Designing a Three-Helix Contact Surface on the Acyltransferase MbtK

The surface of the target covered by this binder combines a nonpolar patch, built from strand and helix residues, with a more polar rim of loops whose backbone is open to hydrogen bonding. The target was the lysine N-acyltransferase MbtK from Streptomycetaceae, and the binder was a minibinder of 72 residues. All structures and binding effects described here were computed by a model; none was measured.

Target sequence: MPVVSLRPLTRADFPLLREWLEQPHVRQWWREPEPTGAAVEAEYGPVVDGRDPTLCAVILADGQPVGLIQGYRHADSPDWDRAVGIPHAAGLDYLVGPPERRGQGIAPTAIAAFADLLLHSFPDVSVVVSAPQLANDASCRALQKAGFTHVRTTVLDSPDPSDAGPSALYTYAPGPKRSGGPGRARPDRPQPGLDHASHRDA

Starting binder sequence: MTKEELKEKLLEAFKDLPPEAQEALEEYLDIVIEDNKDKSDEEFEEYIKRNLKQIAAFFGPFDIPPFNFFFF

The two are predicted to dock like this:
């Protein structure tokens, strides 16, 4: 298995990210419009400029860029927070770009490391959620190997075509050694409003 | 301060990290300096301030000094 690491996305990565988004195995689940240079800049430019609170990382395998993984507080996307219905959550989406880099244990390793990073980075987040389409067997398996637990299957209320059909909701919670005591329990209510981040895995 | 002086200040702030993490931070900083070469030094300082939480998350999850400590 290759050595897997993460670093922040940079604008220098945008041409490669565009190539990954054009791959058939990625497009199957990331059903965005044609990933032109302008589209990639519009989606990810604010992130790399620190103007969008979404965290985006490049997945490295033996130092080589092989994918993208991203996370965001559900509280920053109220309609999505309400649709998912899990309070104090951060969402996680990922892709492996080169098709030959799939099935090497890269995704489970990156997912586990990034889930821990999200829990550290967002003090108000107590759980990480990923919601691949149920039919996306590869992502469901990768999440299970990363230590996520399947909690339900549901149709999520989302205008994003990438969320069409039943989704498998997976959660990841911190272990006992995480910094900061949980310090709260609250019943939660869905919040209004819709915003888009990529809500899919590949 | 200049972009290089700011880079040096950030590397000093993270000097207690493992050598691999320090190298990764330096590589990242070199990339973002080049990506922002058309910004003034003051604009680049604001860029780094906006990204400081992300930098700490990826390179140094421990306590880091408040960013303003390095500018005063």
């Amino acid at each position: 298995m290759p050595v897997v690491s993460l670093r922040p996305l940079t604008r220098a990565d945008f041409p490669l990210l565009r190539e990954w988004l054009e791959q058939p195995h990625v497009r199957q689940w990331w059903r965005e419009p044609e990933p032109t240079g302008a589209a990639v800049e519009a989606e990810y430019g604010p992130v790399v400029d620190g103007r969008d609170p979404t965290l985006c990382a490049v997945i490295l395998a033996d130092g080589q860029p092989v994918g993208l993984i991203q996370g965001y507080r559900h509280a920053d996307s109220p309609d999505w927070d309400r649709a998912v219905g899990i309070p104090h959550a951060a969402g996680l989406d990922y892709l492996v770009g080169p098709p030959e880099r799939r099935g090497q244990g890269i995704a489970p390793t990156a997912i586990a490391a990034f889930a821990d990073l999200l829990l550290h980075s967002f003090p108000d987040v107590s759980v990480v959620v990923s919601a691949p389409q149920l039919a996306n067997d590869a992502s469901c398996r990768a999440l299970q190997k990363a230590g996520f637990t399947h909690v339900r299957t549901t149709v999520l209320d989302s205008p994003d075509p990438s969320d069409a059909g039943p989704s498998a909701l997976y959660t990841y919670a911190p272990g006992p050694k995480r910094s900061g005591g949980p310090g709260r329990a609250r019943p939660d209510r869905p919040q209004p409003g819709l915003d888009h981040a990529s809500h899919r895995d590949a | 301060m200049t972009k290089e002086e700011l880079k040096e200040k950030l590397l000093e702030a993270f000097k207690d990290l493992p050598p691999e993490a320090q190298e990764a931070l330096e590589e990242y900083l070199d990339i973002v300096i080049e990506d922002n070469k058309d910004k003034s030094d003051e604009e680049f300082e604001e860029y780094i301030k906006r990204n400081l939480k992300q930098i700490a998350a990826f390179f140094g999850p421990f306590d880091i000094p408040p960013f303003n400590f390095f500018f005063f």

In the starting model, helices 2 and 3 of the binder made the main contacts. F58 on helix 3 lay against the target's L6, R7, P8, A57, F114 and L117, with F59 beside it on P8. Y28 and I31 on helix 2 met the target's T10, and Y28 also touched P8. Around the rim, the side chains of the binder's D35, Y47 and R50 hydrogen-bonded to the backbone of the target's R11, V48 and D49, respectively. This design was the first incumbent.

The first candidate carried D35E on helix 2 and R50H on helix 3. D35 had bonded to the backbone of R11; R50 had bonded to the backbone of D49 and packed against G50 and R51, despite sharing R51's positive charge. Computed binding went down sharply, and the incumbent stayed. E35 still reached the backbone of R11 and A12, but H50 held no steady contact with the target. The lost contact at position 50 may have contributed, though the pair was not separated.

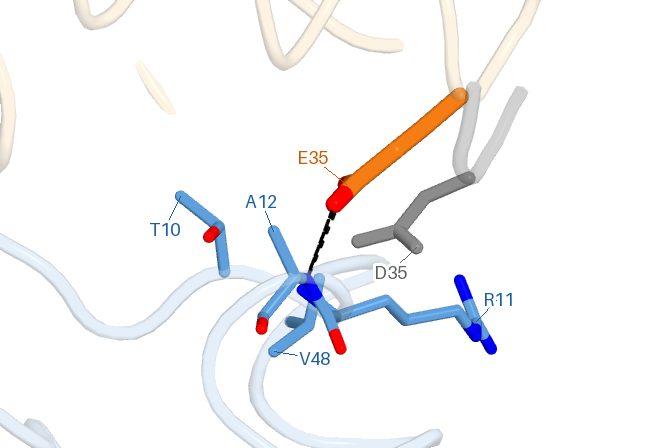
The D35E replacement near target residues T10, R11, A12 and V48, with the old side chain in gray, the new one in orange and the target's residues in blue. In every panel, a dashed line is a polar contact in that particular model; some don't hold up in repeat predictions, and the text doesn't count them.

The next candidate paired I31A on helix 2 with R50K on helix 3. I31 had packed on the target's T10, while R50 made the rim contacts already described. The pair was expected to reduce affinity greatly, so the incumbent was kept. A31 and K50 both made only faint contact, and the binder shifted in its pose. Alanine's smaller side chain probably gave T10 less to pack against, and K50 kept the positive charge without the hydrogen bond to D49.

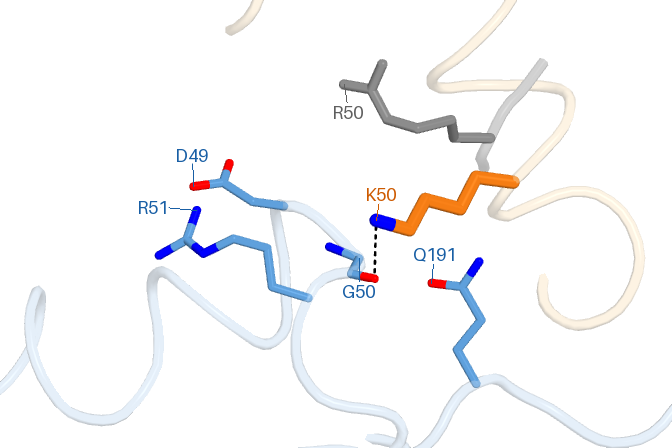
The R50K replacement beside target residues D49, G50, R51 and Q191.

R50Q and F58L, both on helix 3, were then combined. They altered the rim contact with D49 and the broad nonpolar contact centered on F58. The calculation strongly disfavored this candidate, leaving the incumbent in place. Q50 grazed D49 and G50, and L58 no longer packed on the target's L6 or L117. Leucine is nonpolar but lacks an aromatic ring, which may have made it a poorer filler here; the share due to each replacement is unknown.

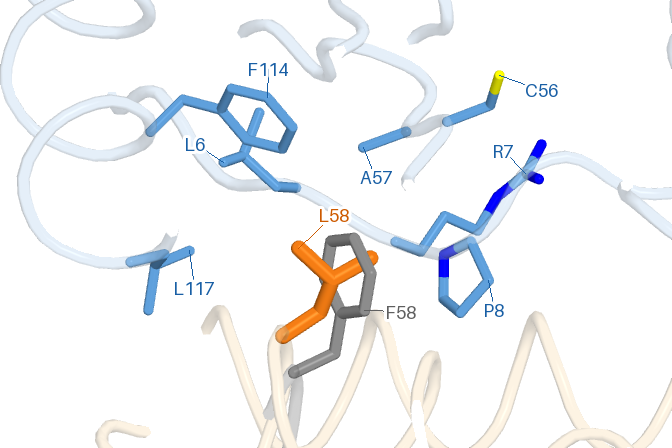
The F58L replacement among target residues L6, R7, P8, C56, A57, F114 and L117.

Another candidate joined R50K to N51S, its neighbor on helix 3. N51 had made only light contact with the target's V47, V48, D49 and G50. Together the replacements were expected to hurt badly, and the incumbent was unchanged. K50 and S51 touched the loop only weakly, and the binder's D35 lost its hydrogen bond to the backbone of R11 as the pose moved. The weakened rim contacts fit the prediction, but do not show which replacement mattered more.

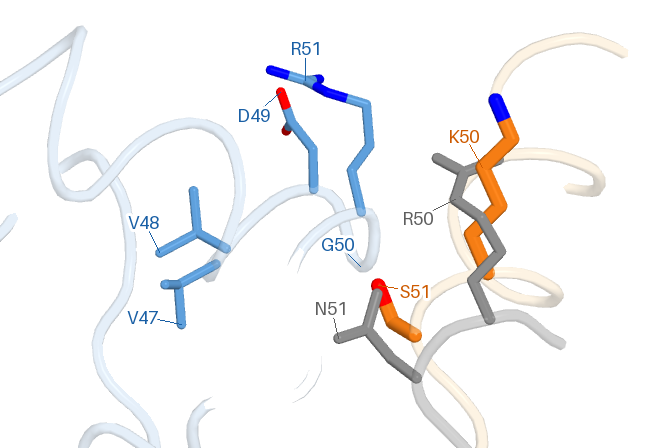
The R50K and N51S replacements at target residues V47, V48, D49, G50 and R51.

Y28Q on helix 2 and F58Y on helix 3 were tried together. Y28 had packed on the target's P8 and T10, and F58 had covered the nonpolar patch. Computed binding fell by a large margin, so neither replacement was carried forward. The model gave no reliable placement for the altered binder, so its new contacts cannot be read. One possible reason is that both replacements brought extra polarity to largely nonpolar contacts.

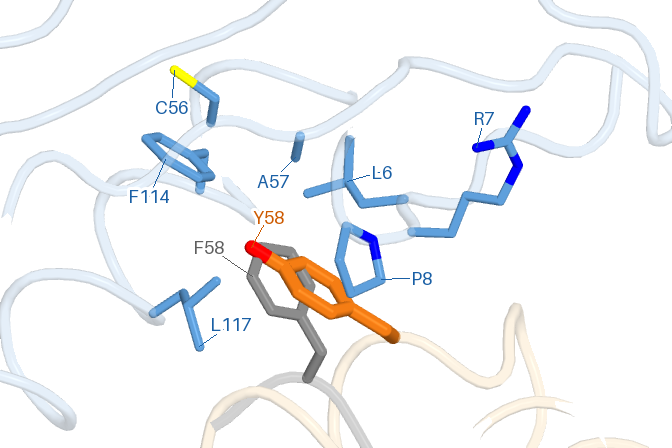
The F58Y replacement with target residues L6, R7, P8, C56, A57, F114 and L117.

D35V and F58A came next as a pair, touching the acidic residue that bonded to R11's backbone and the phenylalanine on the nonpolar patch. The candidate was predicted to bind far less well than the incumbent, which remained. Its placement was again too uncertain for contacts to be described. Valine cannot make the side-chain hydrogen bond that D35 made, and alanine is much smaller than phenylalanine; either loss could have contributed.

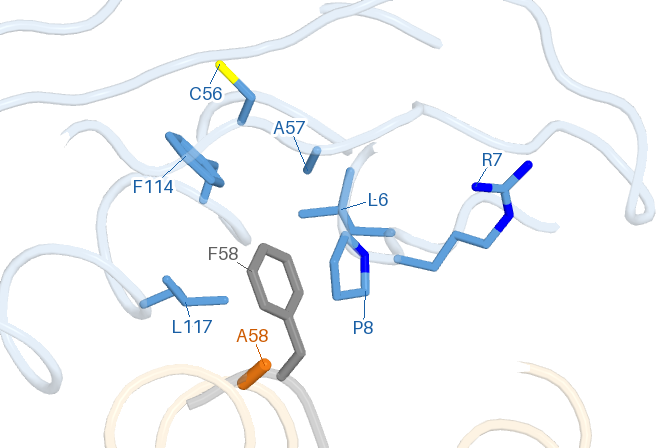
The F58A replacement, laid onto the earlier design's pose, with target residues L6, R7, P8, C56, A57, F114 and L117.

N51I was made alone on helix 3, where N51 had only brushed the target loop from V47 to G50. It was favored by the calculation, and the candidate became the new incumbent, carrying I51. The new side chain still touched V48, D49 and G50 only lightly. The pose shifted, and the binder's Q54 exchanged its packing on P8 for a hydrogen bond to the backbone of V47. These modest changes do not clearly explain the gain.

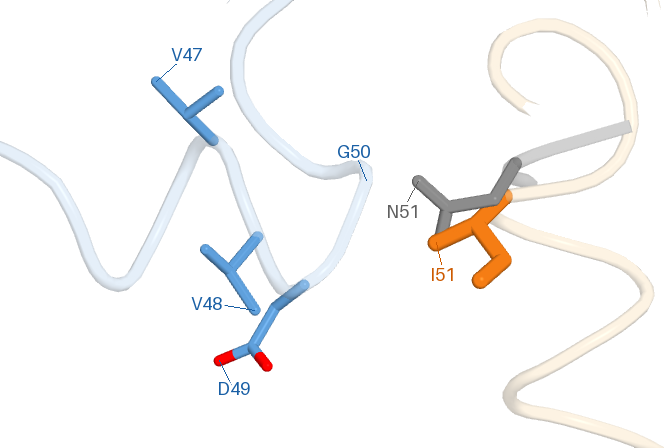
The N51I replacement facing target residues V47, V48, D49 and G50.

F58W was also tested alone. In this incumbent, F58 packed on the target's R7, P8 and A57. The replacement was expected to reduce affinity greatly, and F58 was retained. Yet W58 packed on P8, C56, A57, F114 and L117, so contact had not been lost overall. The larger tryptophan may have fitted less comfortably, since the pose shifted, but the contacts alone do not account for the result.

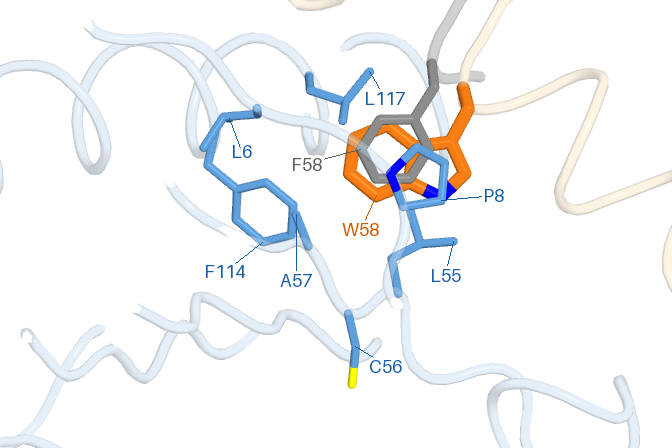
The F58W replacement surrounded by target residues L6, P8, L55, C56, A57, F114 and L117.

A24I on helix 2 and F70Y on helix 4 were introduced together at two positions that had no steady contact with the target. Computed binding went up, and both replacements passed into the new incumbent. I24 now lightly touched the target's S5, L6 and R7, while Y70 packed on S5. Added contact along this strand is a plausible reason, although the pose also shifted and the pair leaves their separate effects unknown.

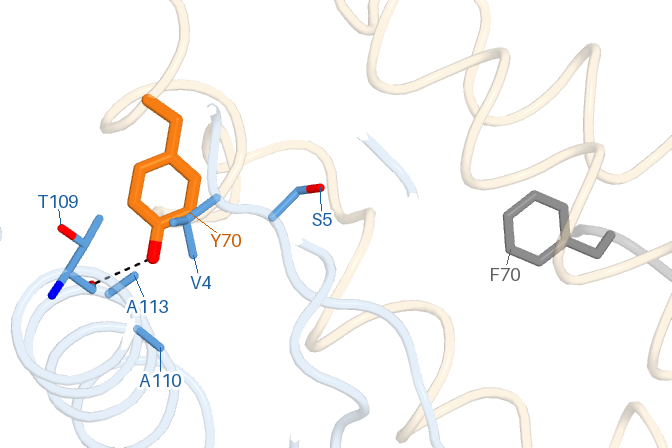
The F70Y replacement near target residues V4, S5, T109, A110 and A113, with the old binder laid onto the new pose.

The following candidate combined R50Q on helix 3 with P65E on helix 4. R50 still bonded to the backbone of D49 near the like-charged R51, whereas P65 made no steady target contact. Computed binding was essentially unchanged, so the incumbent stood. Q50 kept the hydrogen bond and packed on D49; E65 remained without steady contact. Retaining that bond may have helped offset the loss of arginine, which was evidently not indispensable in this setting.

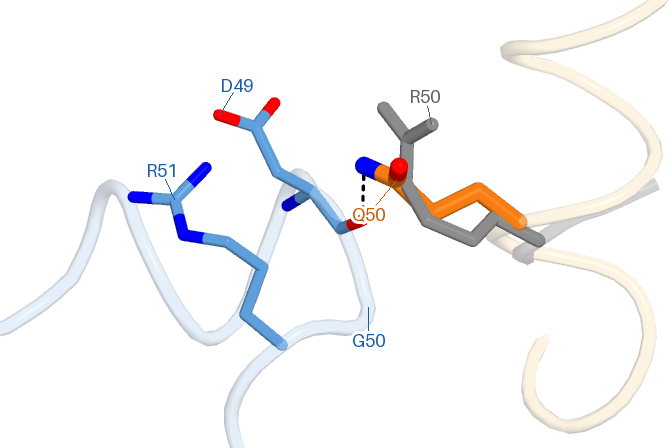
The R50Q replacement at target residues D49, G50 and R51.

A56N, a single replacement on helix 3, altered a residue with no steady contact with the target. The calculation saw little difference, and A56 was kept. N56 made no steady contact either. Although the pose moved somewhat, a position away from the interface would be expected to have little direct influence.

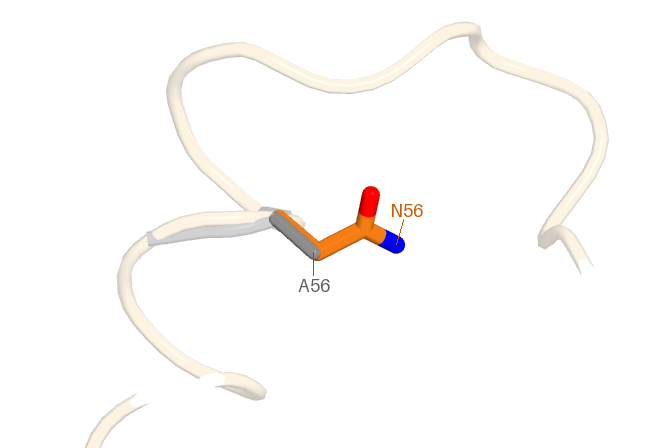
The A56N replacement, with no target residue close enough to be drawn.

Y70W tested the helix 4 residue that had packed on the target's S5. Its expected effect on affinity was negligible, and the incumbent kept Y70. W70 made no steady target contact in the shifted pose. The packing on S5 was therefore probably not essential by itself, even though it had appeared alongside an earlier gain.

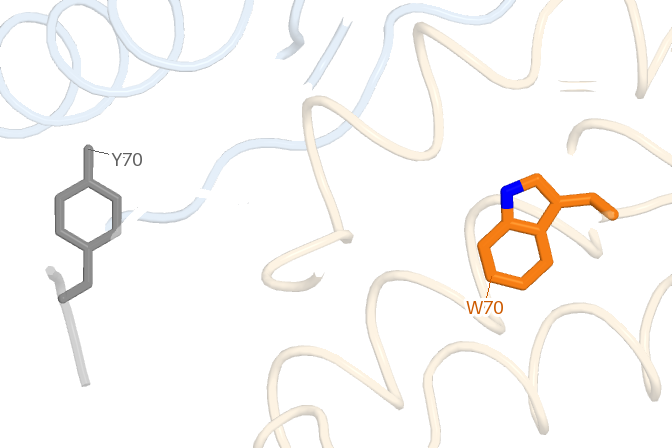
The Y70W replacement, with the old binder laid onto the new pose and no target residue close enough to be drawn.

I31L and V32L changed two neighbors on helix 2. I31 had packed on the target's T10, and V32 had touched it lightly. The pair was neither favored nor disfavored, so the incumbent was left as it was. L31 and L32 preserved those respective contacts. All four side chains are nonpolar and aliphatic, which likely explains the tolerance.

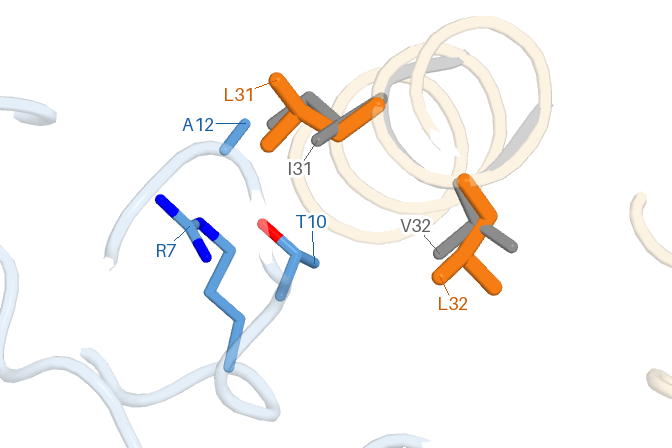
The I31L and V32L replacements near target residues R7, T10 and A12.

Y28H on helix 2 was joined by A57L on helix 3. Y28 had packed on P8 and T10, while the binder's A57 had lightly touched the target's L55, L117 and S121. This candidate was expected to hurt binding severely, and the incumbent survived. H28 kept P8 but lost T10. L57 gained packing on L55, S121 and F122, yet the binder's D35 lost its bond to R11's backbone. The bulkier leucine may have disturbed the fit, but the pair hides its own effect.

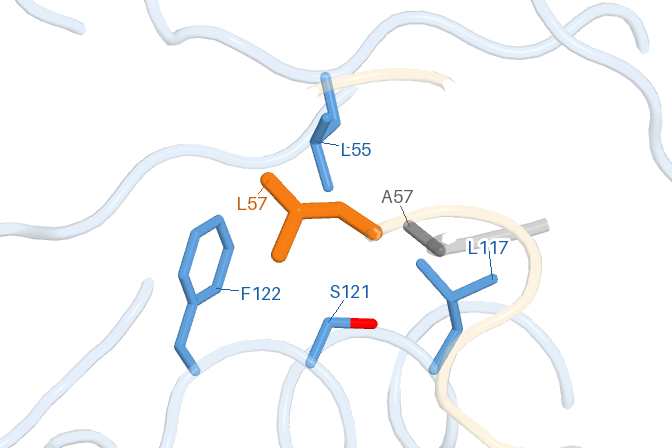
The A57L replacement on the binder beside target residues L55, L117, S121 and F122.

E26D on helix 2 and F67I on helix 4 altered two residues without steady target contact. Computed binding stayed about level, and neither replacement was adopted. D26 and I67 also lacked steady contact. F62 of the binder came to pack on the target's H120, but this brought no evident benefit.

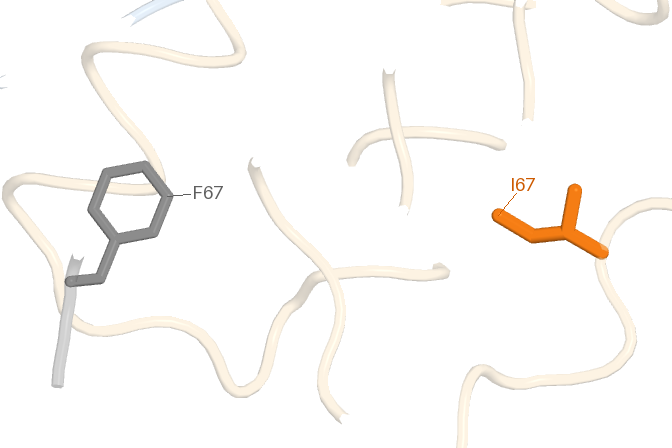
The F67I replacement, with the old binder laid onto the new pose and no target residue close enough to be drawn.

F58R on helix 3 was paired with F67A on helix 4. F58 packed on the target's R7, P8, A57, F114 and L117, while F67 had no steady contact. The calculation disfavored the pair heavily, and the incumbent held. R58 packed instead on S121 and F122, and Q54 lost its bond to V47's backbone. A charged side chain is a poor match for a mainly nonpolar patch, which probably contributed.

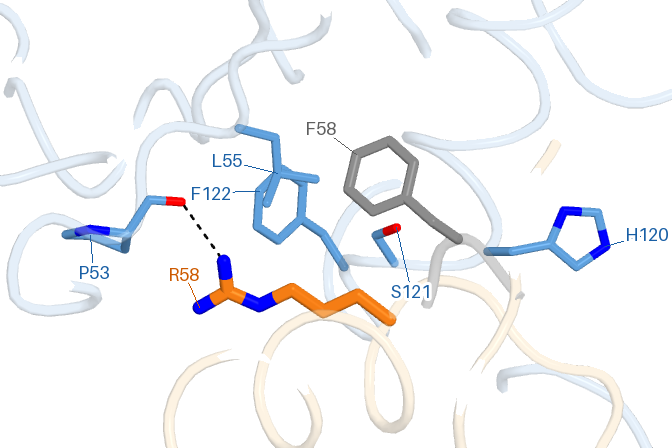
The F58R replacement near target residues P53, L55, H120, S121 and F122, with the old binder laid onto the new pose.

The overall best was thus the design carrying N51I, A24I and F70Y, with predicted binding far stronger than that of the starting design.

Final binder sequence: MTKEELKEKLLEAFKDLPPEAQEILEEYLDIVIEDNKDKSDEEFEEYIKRILKQIAAFFGPFDIPPFNFYFF

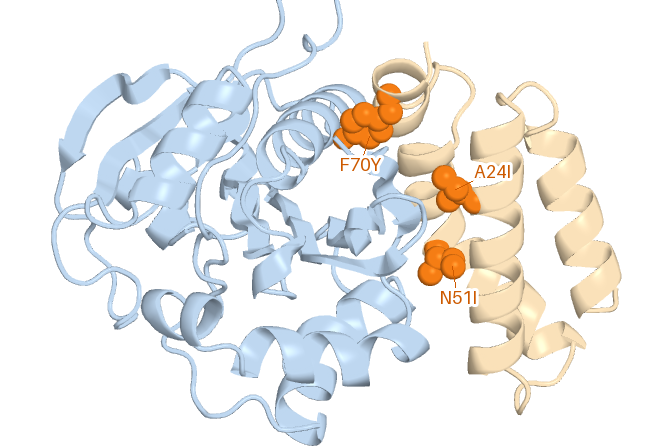
The whole final complex, with the target in pale blue, the binder in pale orange and the side chains that differ from the start as orange spheres.

For this target, the predictions favor phenylalanine at binder position 58, set against the nonpolar patch. Tryptophan was strongly disfavored there on its own, and leucine, tyrosine, alanine and arginine appeared only in pairs that fared badly. Position 50 seems to need a side chain that keeps the hydrogen bond to D49's backbone: arginine did so, and glutamine could in the later setting. An aspartate at 35 and a tyrosine at 28 look worth keeping, but their replacements were never tested alone. Isoleucine at 51 was favored by itself, while isoleucine at 24 and tyrosine at 70 were favored as a pair, with tryptophan also tolerated at 70. Positions 31 and 32 accepted leucine together, suggesting a need for aliphatic side chains. The predictions advise against polar, charged or poorly fitting side chains at 58, and against assuming that more contacts mean better binding.